# Shaping a nanobody against TsaE

The starting design is a nanobody that sets its three CDR loops and part of its framework against the strands, helix and loops of its target, the tRNA threonylcarbamoyladenosine biosynthesis protein TsaE from the Parcubacteria group. All structures and outcomes here are computed predictions, and real binding may differ.

Target sequence: MMKILEIKTKGEKETKKVAEMFGREILTLKISKAVAIGLEGDLGAGKTTFAKGFAKGLGIKEEMKSPTFILMRVFRIPRIKNQESRIRHFLHFDAYRIDSAREFASLGFEDFLKDAENILLVEWSDKIKKILPKNYFLFRFKHLGKNNRLITLFA

Starting design: QVQLVETGGGLVQPGGSLKLSCAASGSTSSILAMGWYRQAPGKQRELVATMGVFTPFPSEDSVKGRFTISRDNAKNTVYLQMNSLKPEDTAVYYCNAFDLDGGNKHYWGQGTQVTVSS

A model of the two together, with the target as the first chain:
């Protein structure tokens, strides 16, 4: 995987906006496979904020909370005019509390990857690296002091 | 399936400007991003700037404020406007297209030389 972009954000609003723009772009593309997105970074580095913005970019209006204790939430993506992608479901996972890949497998993660209608976003994705697909989007989040963050996309 | 052709490189004095062009042809409907990368002699290739399908993303700090990426959709072409050039900007500049369909594939141009020297 290689670095595709690197963005400094000055706060939560900017981090949400970057994620929102990415979500909107994904829906405009001709995609024939499930999309897997991994988020890596320290606690408070912007992963959940990014997930909220991304869901907004997909047109999801429900309030987004990290599913830390229940591990997964599923949302329906409303169709947009002239959508090229087959995407219809957003699956938000949080691997923070995972001690073994077996817990994550019991959620059906690998089966969801086989469905071209799915976007899977995993917070703390470094904890499940062994079951991530060979090709996925990796966002890394770093603190830069104060409210500044560095967001790097690898793919 | 995607071909990229870079133009616009050359020799320029410090403080000068160049505009690079990258024309894309072929199957472009699943390209998520196009970008410019550069490689100086003895160095690793580094990201310079990225253009998403509809939005530009910020460049690396070393070129921030000096380089601007833009797109002409009618020509399937991205540009890199390079201002206030420094000797450190001397490199081969490569265009890249990242194709989401078919397994996250990168396409590369042959590169164009930029030399900043007195």
């Amino acid at each position: 995987m290689m670095k595709i972009l690197e963005i400094k954000t000055k706060g939560e609003k900017e981090t949400k906006k970057v994620a929102e723009m990415f979500g909107r772009e994904i829906l405009t593309l001709k995609i024939s496979k499930a999309v897997a997105i991994g988020l890596e970074g320290d606690l408070g580095a912007g992963k959940t904020t990014f997930a909220k913005g991304f869901a907004k970019g997909l047109g999801i209006k429900e309030e987004m909370k990290s599913p830390t204790f229940i591990l997964m939430r599923v949302f329906r993506i409303p169709r947009i005019k002239n959508q090229e992608s087959r995407i219809r479901h957003f699956l938000h996972f949080d691997a923070y509390r995972i001690d073994s890949a077996r817990e994550f497998a019991s959620l059906g993660f690998e089966d969801f990857l086989k469905d071209a209608e799915n976007i899977l976003l995993v917070e703390w994705s470094d904890k499940i690296k062994k079951i991530l697909p060979k090709n996925y989007f990796l966002f890394r989040f770093k603190h830069l002091g104060k409210n500044n963050r560095l967001i790097t996309l690898f793919a | 399936q995607v071909q990229l052709v870079e133009t616009g490189g050359g020799l320029v004095q410090p403080g000068g400007s160049l505009k690079l062009s990258c024309a894309a042809s072929g199957s472009t409907s699943s390209i998520l991003a196009m970008g410019w990368y550069r490689q100086a002699p003895g160095k690793q290739r580094e990201l310079v700037a990225t253009m998403g399908v509809f939005t530009p993303f910020p460049s690396e700090d070393s070129v921030k404020g000096r380089f601007t990426i833009s797109r002409d959709n009618a020509k399937n072409t991205v540009y890199l406007q390079m201002n206030s050039l420094k000797p450190e900007d001397t490199a081969v500049y490569y265009c890249n297209a990242f194709d989401l369909d078919g397994g996250n594939k990168h396409y590369w141009g042959q590169g164009t030389q930029v030399t900043v020297s007195s």

Numbering runs sequentially along each chain, without an antibody scheme. Binder Y37 and T50 hydrogen-bond to the backbone of the target's first strand. Binder L32, F98 and L100 gather around target F137, while D101 hydrogen-bonds to target S32. Each candidate is made from, and compared with, the reference: the best design so far.

## CDR1 and the target loop

Problem: Does S29D make this nanobody a better binder?

Solution: No, it is predicted to be about the same. Serine only grazes target K30, whereas aspartate forms a salt bridge with it. The cost of drawing both charges away from water may offset their attraction.

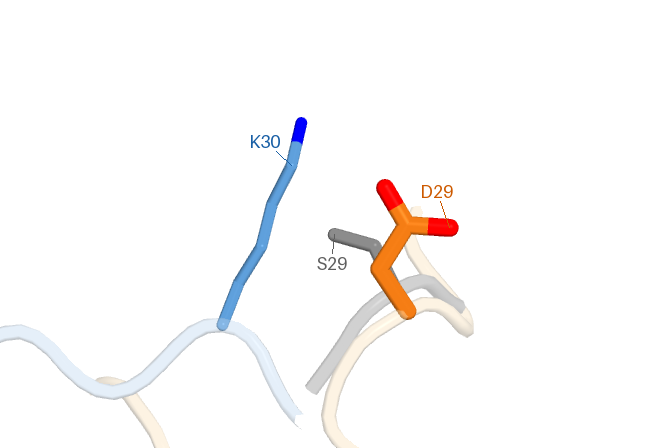
S29D beside target K30, with the old side chain gray, the new one orange and the target blue. In every panel, a dashed line is a polar contact in that particular model; only those that persist from model to model count as bonds in the text.

## CDR2 along the helix, and the CDR3 tip

Problem: Does F54Y make the nanobody a weaker binder of TsaE?

Solution: No, a far stronger one in the prediction, and this candidate becomes the reference. Phenylalanine hardly reaches target E25. Tyrosine rests against target T28, and the backbones of binder V53 and Y54 now hydrogen-bond to E25. The more polar ring may favor this seating of the loop, although binder D61 loses its salt bridge to target K8.

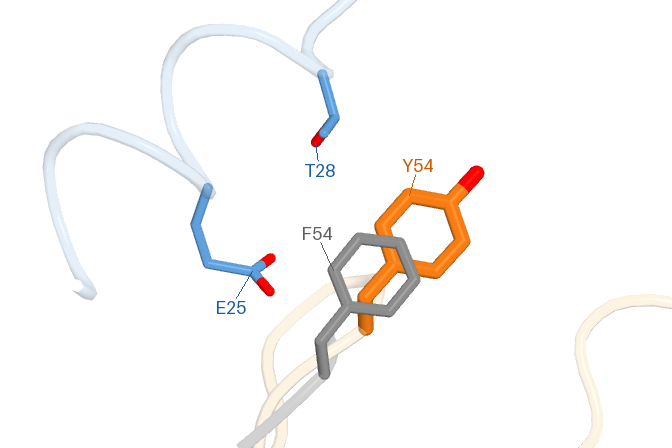
F54Y with target E25 and T28.

Problem: Is there any binding benefit from T55Y?

Solution: None. It is a predicted liability. Tyrosine keeps threonine's contacts with target M21 and E25, except for the side-chain hydrogen bond to E25. A short hydroxyl group seems better placed to reach that carboxylate.

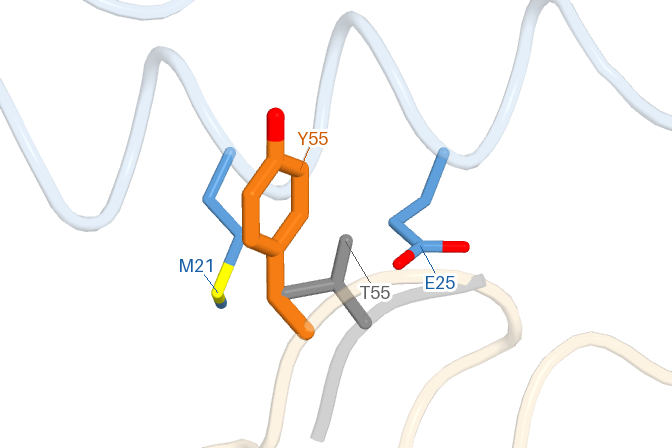
T55Y with target M21 and E25.

Problem: Do F57L and D101E bring about stronger binding than the reference's?

Solution: No, predicted binding weakens greatly. Binder F57 spans target I4, L5 and M21, but the smaller leucine reaches only L5. Binder E101 keeps the hydrogen bonds to target S32 yet loses contact with target I31. Either substitution could be responsible.

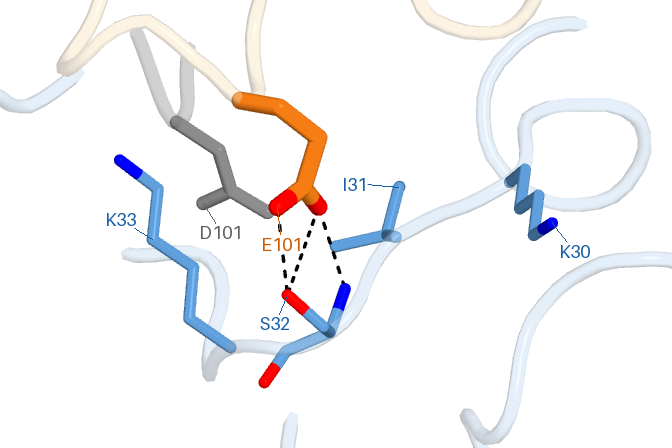
D101E with target K30, I31, S32 and K33.

Problem: Do S29D and P58E make a better binder?

Solution: No, a worse one, as modelled. Binder D29 gains a backbone hydrogen bond to target K30, but E58 gives up proline's packing against target L5, I7 and M21. A charge probably suits that greasy patch poorly, though P58E is not tested alone.

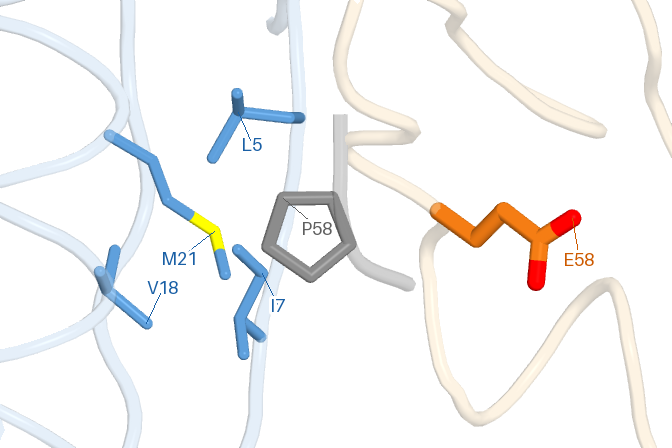
P58E with target L5, I7, V18 and M21.

Problem: Do V53Y and Y54L make a weaker binder?

Solution: Yes, it is predicted to be weaker. Both positions keep their backbone hydrogen bonds to target E25, and leucine still touches target T28, so the local contacts explain little. Nearby, binder T55 leaves target M21 and binder P58 leaves target L5, suggesting a shifted loop.

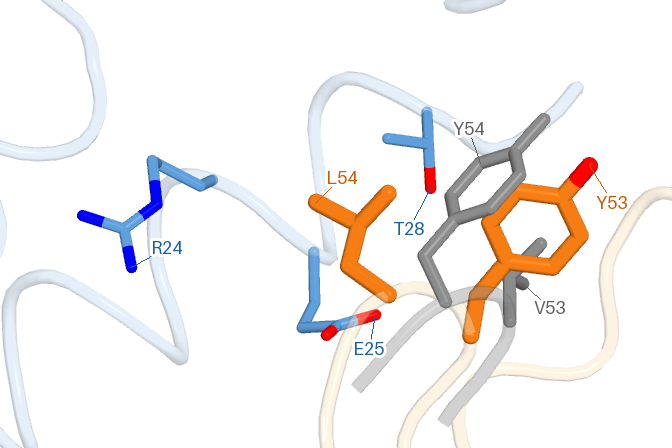
V53Y and Y54L with target R24, E25 and T28.

Problem: Does binding gain anything from Y54F with D101L?

Solution: Nothing. The pair is a large predicted liability. The pose changes, with binder F54 abandoning target E25 for L5 and F22. Binder L101 touches target K30 but loses aspartate's hydrogen bonds to target S32. Both polar anchors are disturbed, and each may contribute.

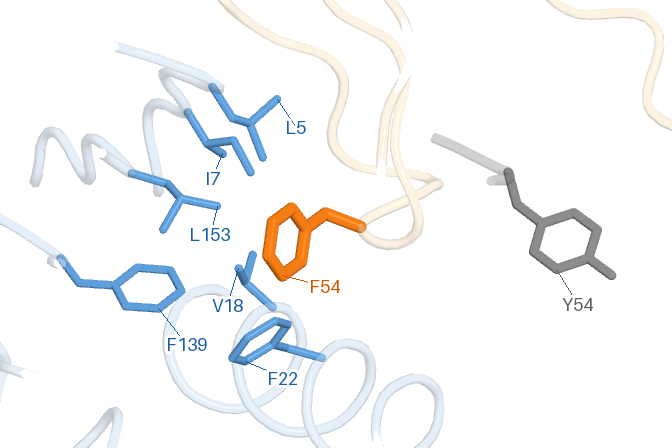
Y54F, with the old binder laid onto the new pose, near target L5, I7 and F22.

Problem: Do Y54S and T55S produce stronger binding than the reference's?

Solution: No, computed binding roughly matches it, so Y54 and T55 stay. The serines lose packing against target M21, E25 and T28, but both hydrogen-bond to E25 through side chain and backbone. The added polar contact may compensate for the lost bulk.

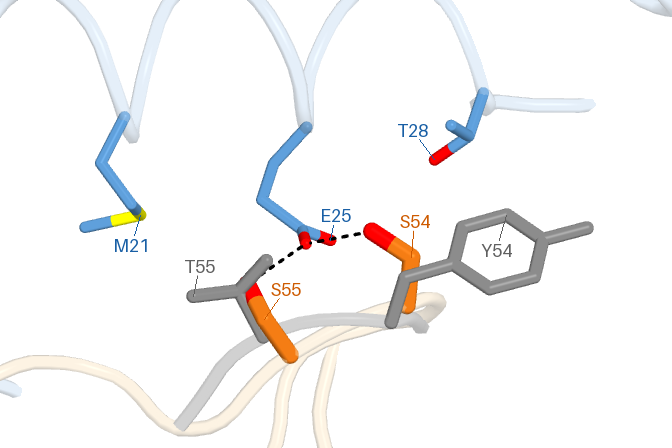
Y54S and T55S with target M21, E25 and T28.

## The hydrophobic face of the sheet

Problem: Do A33Y and L100V make this a better binder?

Solution: Yes, they are predicted to, and both enter the reference. Alanine has no steady target contact, whereas Y33 reaches target I4, L5 and L153. Binder V100 keeps leucine's contacts with target I31 and F137 and adds L29. Covering more hydrophobic surface plausibly helps, but the credit cannot be divided between the substitutions.

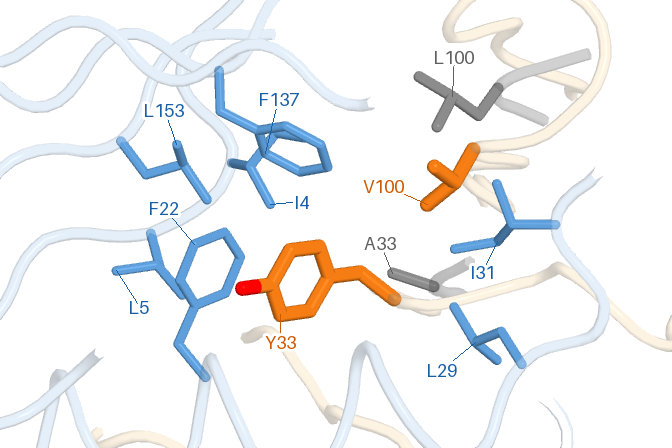
A33Y and L100V with target I4, L5, L29, I31, F137 and L153.

## Around the helix and the loop that follows it

Problem: Does T55S weaken the binder?

Solution: Yes, in the prediction it does. Serine retains the backbone hydrogen bond to target E25 but loses the side-chain one, and binder V53 stops packing there. Threonine's methyl group may help hold its hydroxyl in position.

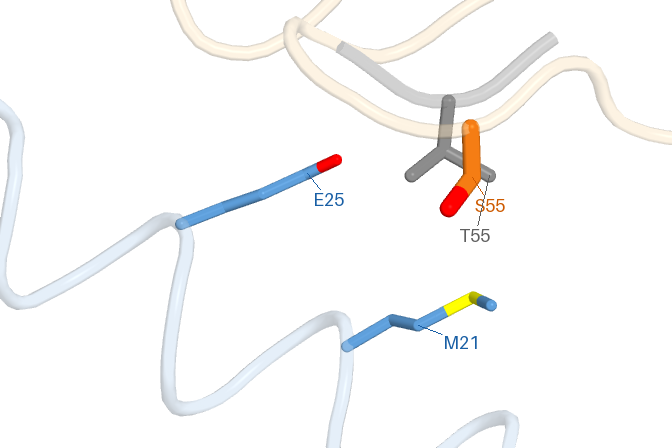
T55S with target M21 and E25.

Problem: Is there any benefit from pairing S30G with T55S?

Solution: None. Modelled binding suffers. Binder G30 loses serine's faint contact with target L29 and K30, while S55 loses threonine's hydrogen bonds to target E25. Binder S29 also loses its backbone bond to target K30, perhaps because glycine loosens CDR1.

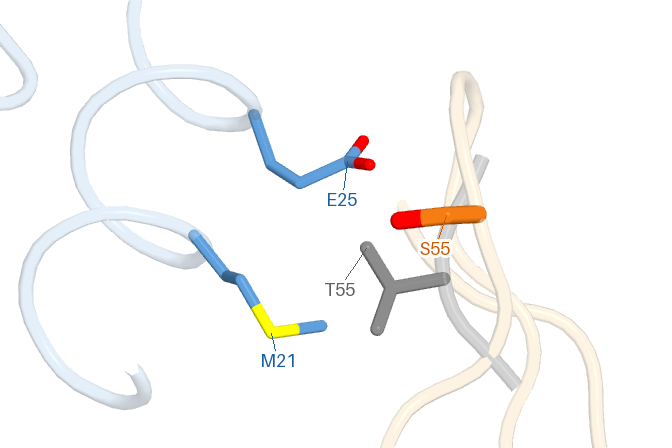
T55S beside target M21 and E25.

Problem: Do T55L and V100S bring about stronger binding?

Solution: No, expected binding falls sharply. Binder L55 lies against target M21 but no longer hydrogen-bonds to E25. Binder S100 only brushes target L29, I31 and F137, where valine nestles. The likely trouble is a double mismatch: a greasy group beside a carboxylate, and a small polar group on a greasy patch.

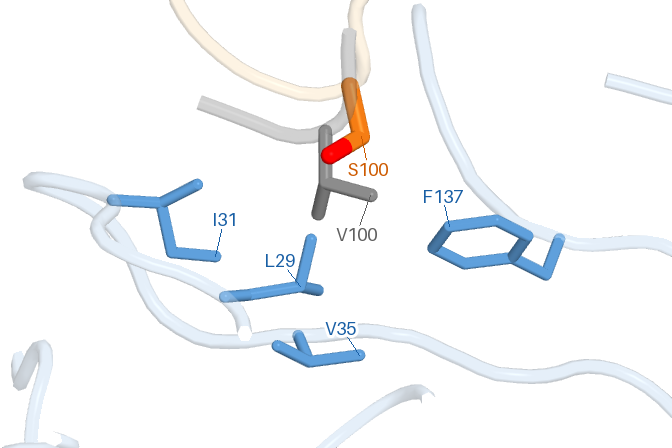
V100S with target L29, I31, V35 and F137.

Problem: Do S29D and T55S together make a better binder?

Solution: No, a worse one is predicted. Binder D29 loses serine's backbone hydrogen bond and packing with target K30. Binder S55 keeps its hydrogen bonds to target E25 here, so their loss cannot explain every setback involving T55S.

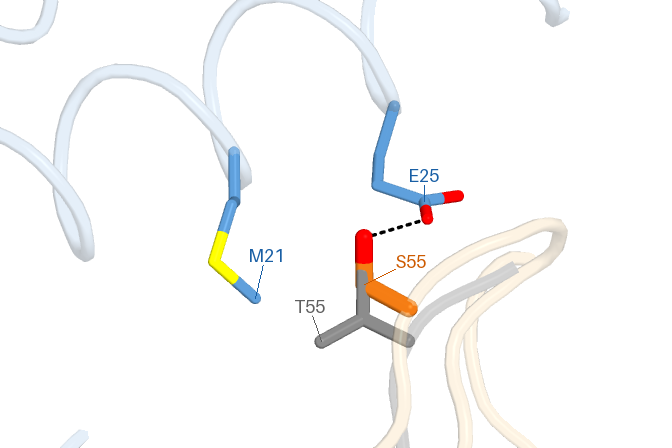
T55S near target M21 and E25.

Problem: Do S29D and V53S make a weaker binder of the target?

Solution: Yes, weaker as computed. Binder D29 again slips from target K30. Binder S53 keeps its backbone hydrogen bond to target E25 but lacks valine's packing against it. This pair alone cannot show which loss matters.

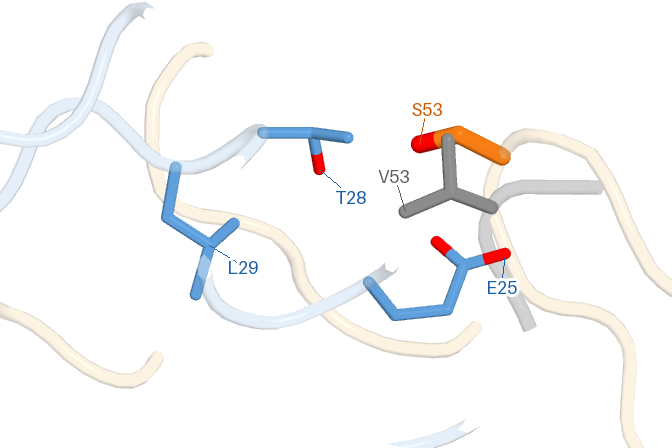
V53S with target E25, T28 and L29.

Problem: Is there any binding benefit from V53S alone?

Solution: None. It is a predicted liability by itself. Packing against target E25 again disappears, as does that of binder L32 against target F22 and binder T50 against target I4. Valine's branched hydrocarbon may help seat the neighboring loops.

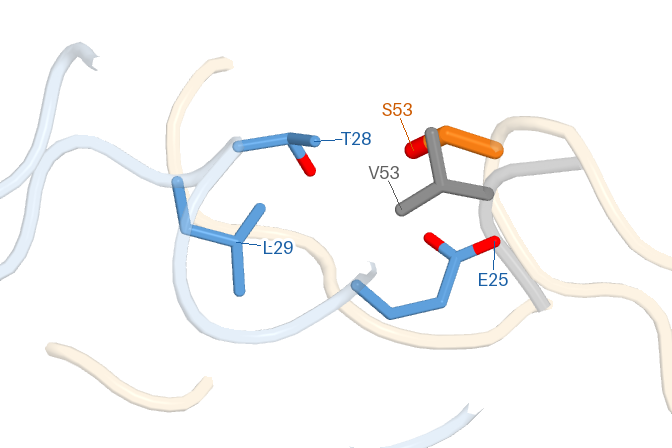
V53S beside target E25, T28 and L29.

Problem: Does S29D alone give stronger binding than the reference's?

Solution: No, predicted binding is about level, and serine stays. Both residues lie against target K30 and make the same backbone hydrogen bond, which needs no particular side chain. This suggests that S29D is not the main cause of the setbacks it accompanies.

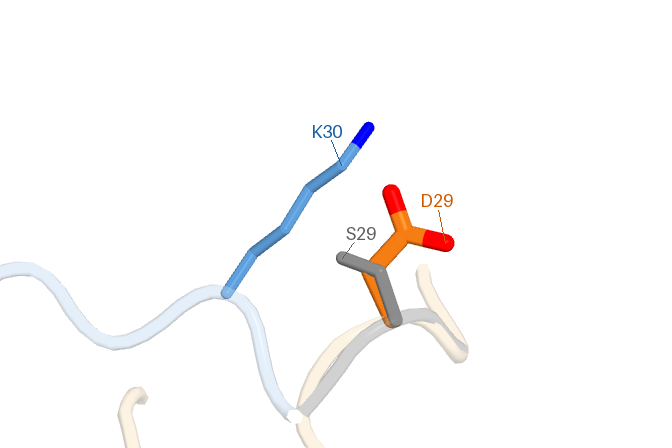
S29D with target K30.

## The whole interface

The best design overall carries A33Y, F54Y and L100V. It is predicted to bind far better than the start, with a confidently modelled interface.

Final design: QVQLVETGGGLVQPGGSLKLSCAASGSTSSILYMGWYRQAPGKQRELVATMGVYTPFPSEDSVKGRFTISRDNAKNTVYLQMNSLKPEDTAVYYCNAFDVDGGNKHYWGQGTQVTVSS

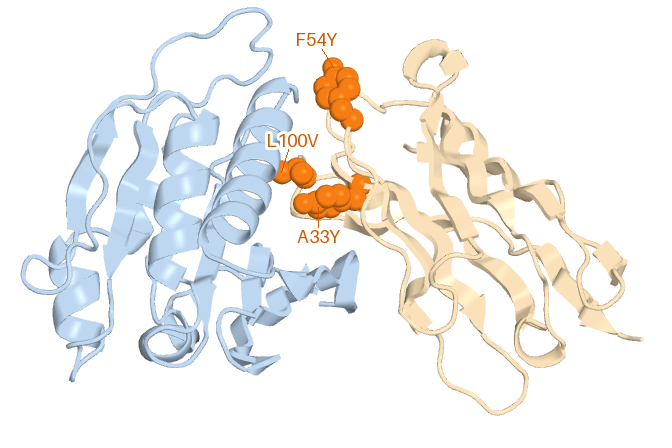
The final complex, with the target pale blue, the binder pale orange and the substituted side chains as orange spheres.

The predictions favor hydrophobic cover for the target's sheet and the adjoining loop. Binder Y33 covers target I4, L5 and L153, while V100, introduced with it, joins L32 and F98 around target F137. Aromatic F57 and nonpolar P58 look worth keeping, though each is replaced only alongside another substitution. Binder Y37, T50 and H106 hydrogen-bond to the target backbone, but their importance is untested.

At target E25, the predictions favor backbone hydrogen bonds from binder positions 53 to 55, with valine at 53, tyrosine at 54 and threonine at 55. Serines at both 54 and 55 are tolerated in an earlier reference. At target S32, they favor the short, polar side chain of binder D101.

They argue against phenylalanine at binder position 54, bulky residues or a lone serine substitution at 55, and serine at 53. Paired substitutions also caution against a charge at 58, a small polar residue at 100 and a longer or greasy one at 101. Placing an acid opposite target K30 brings no predicted gain.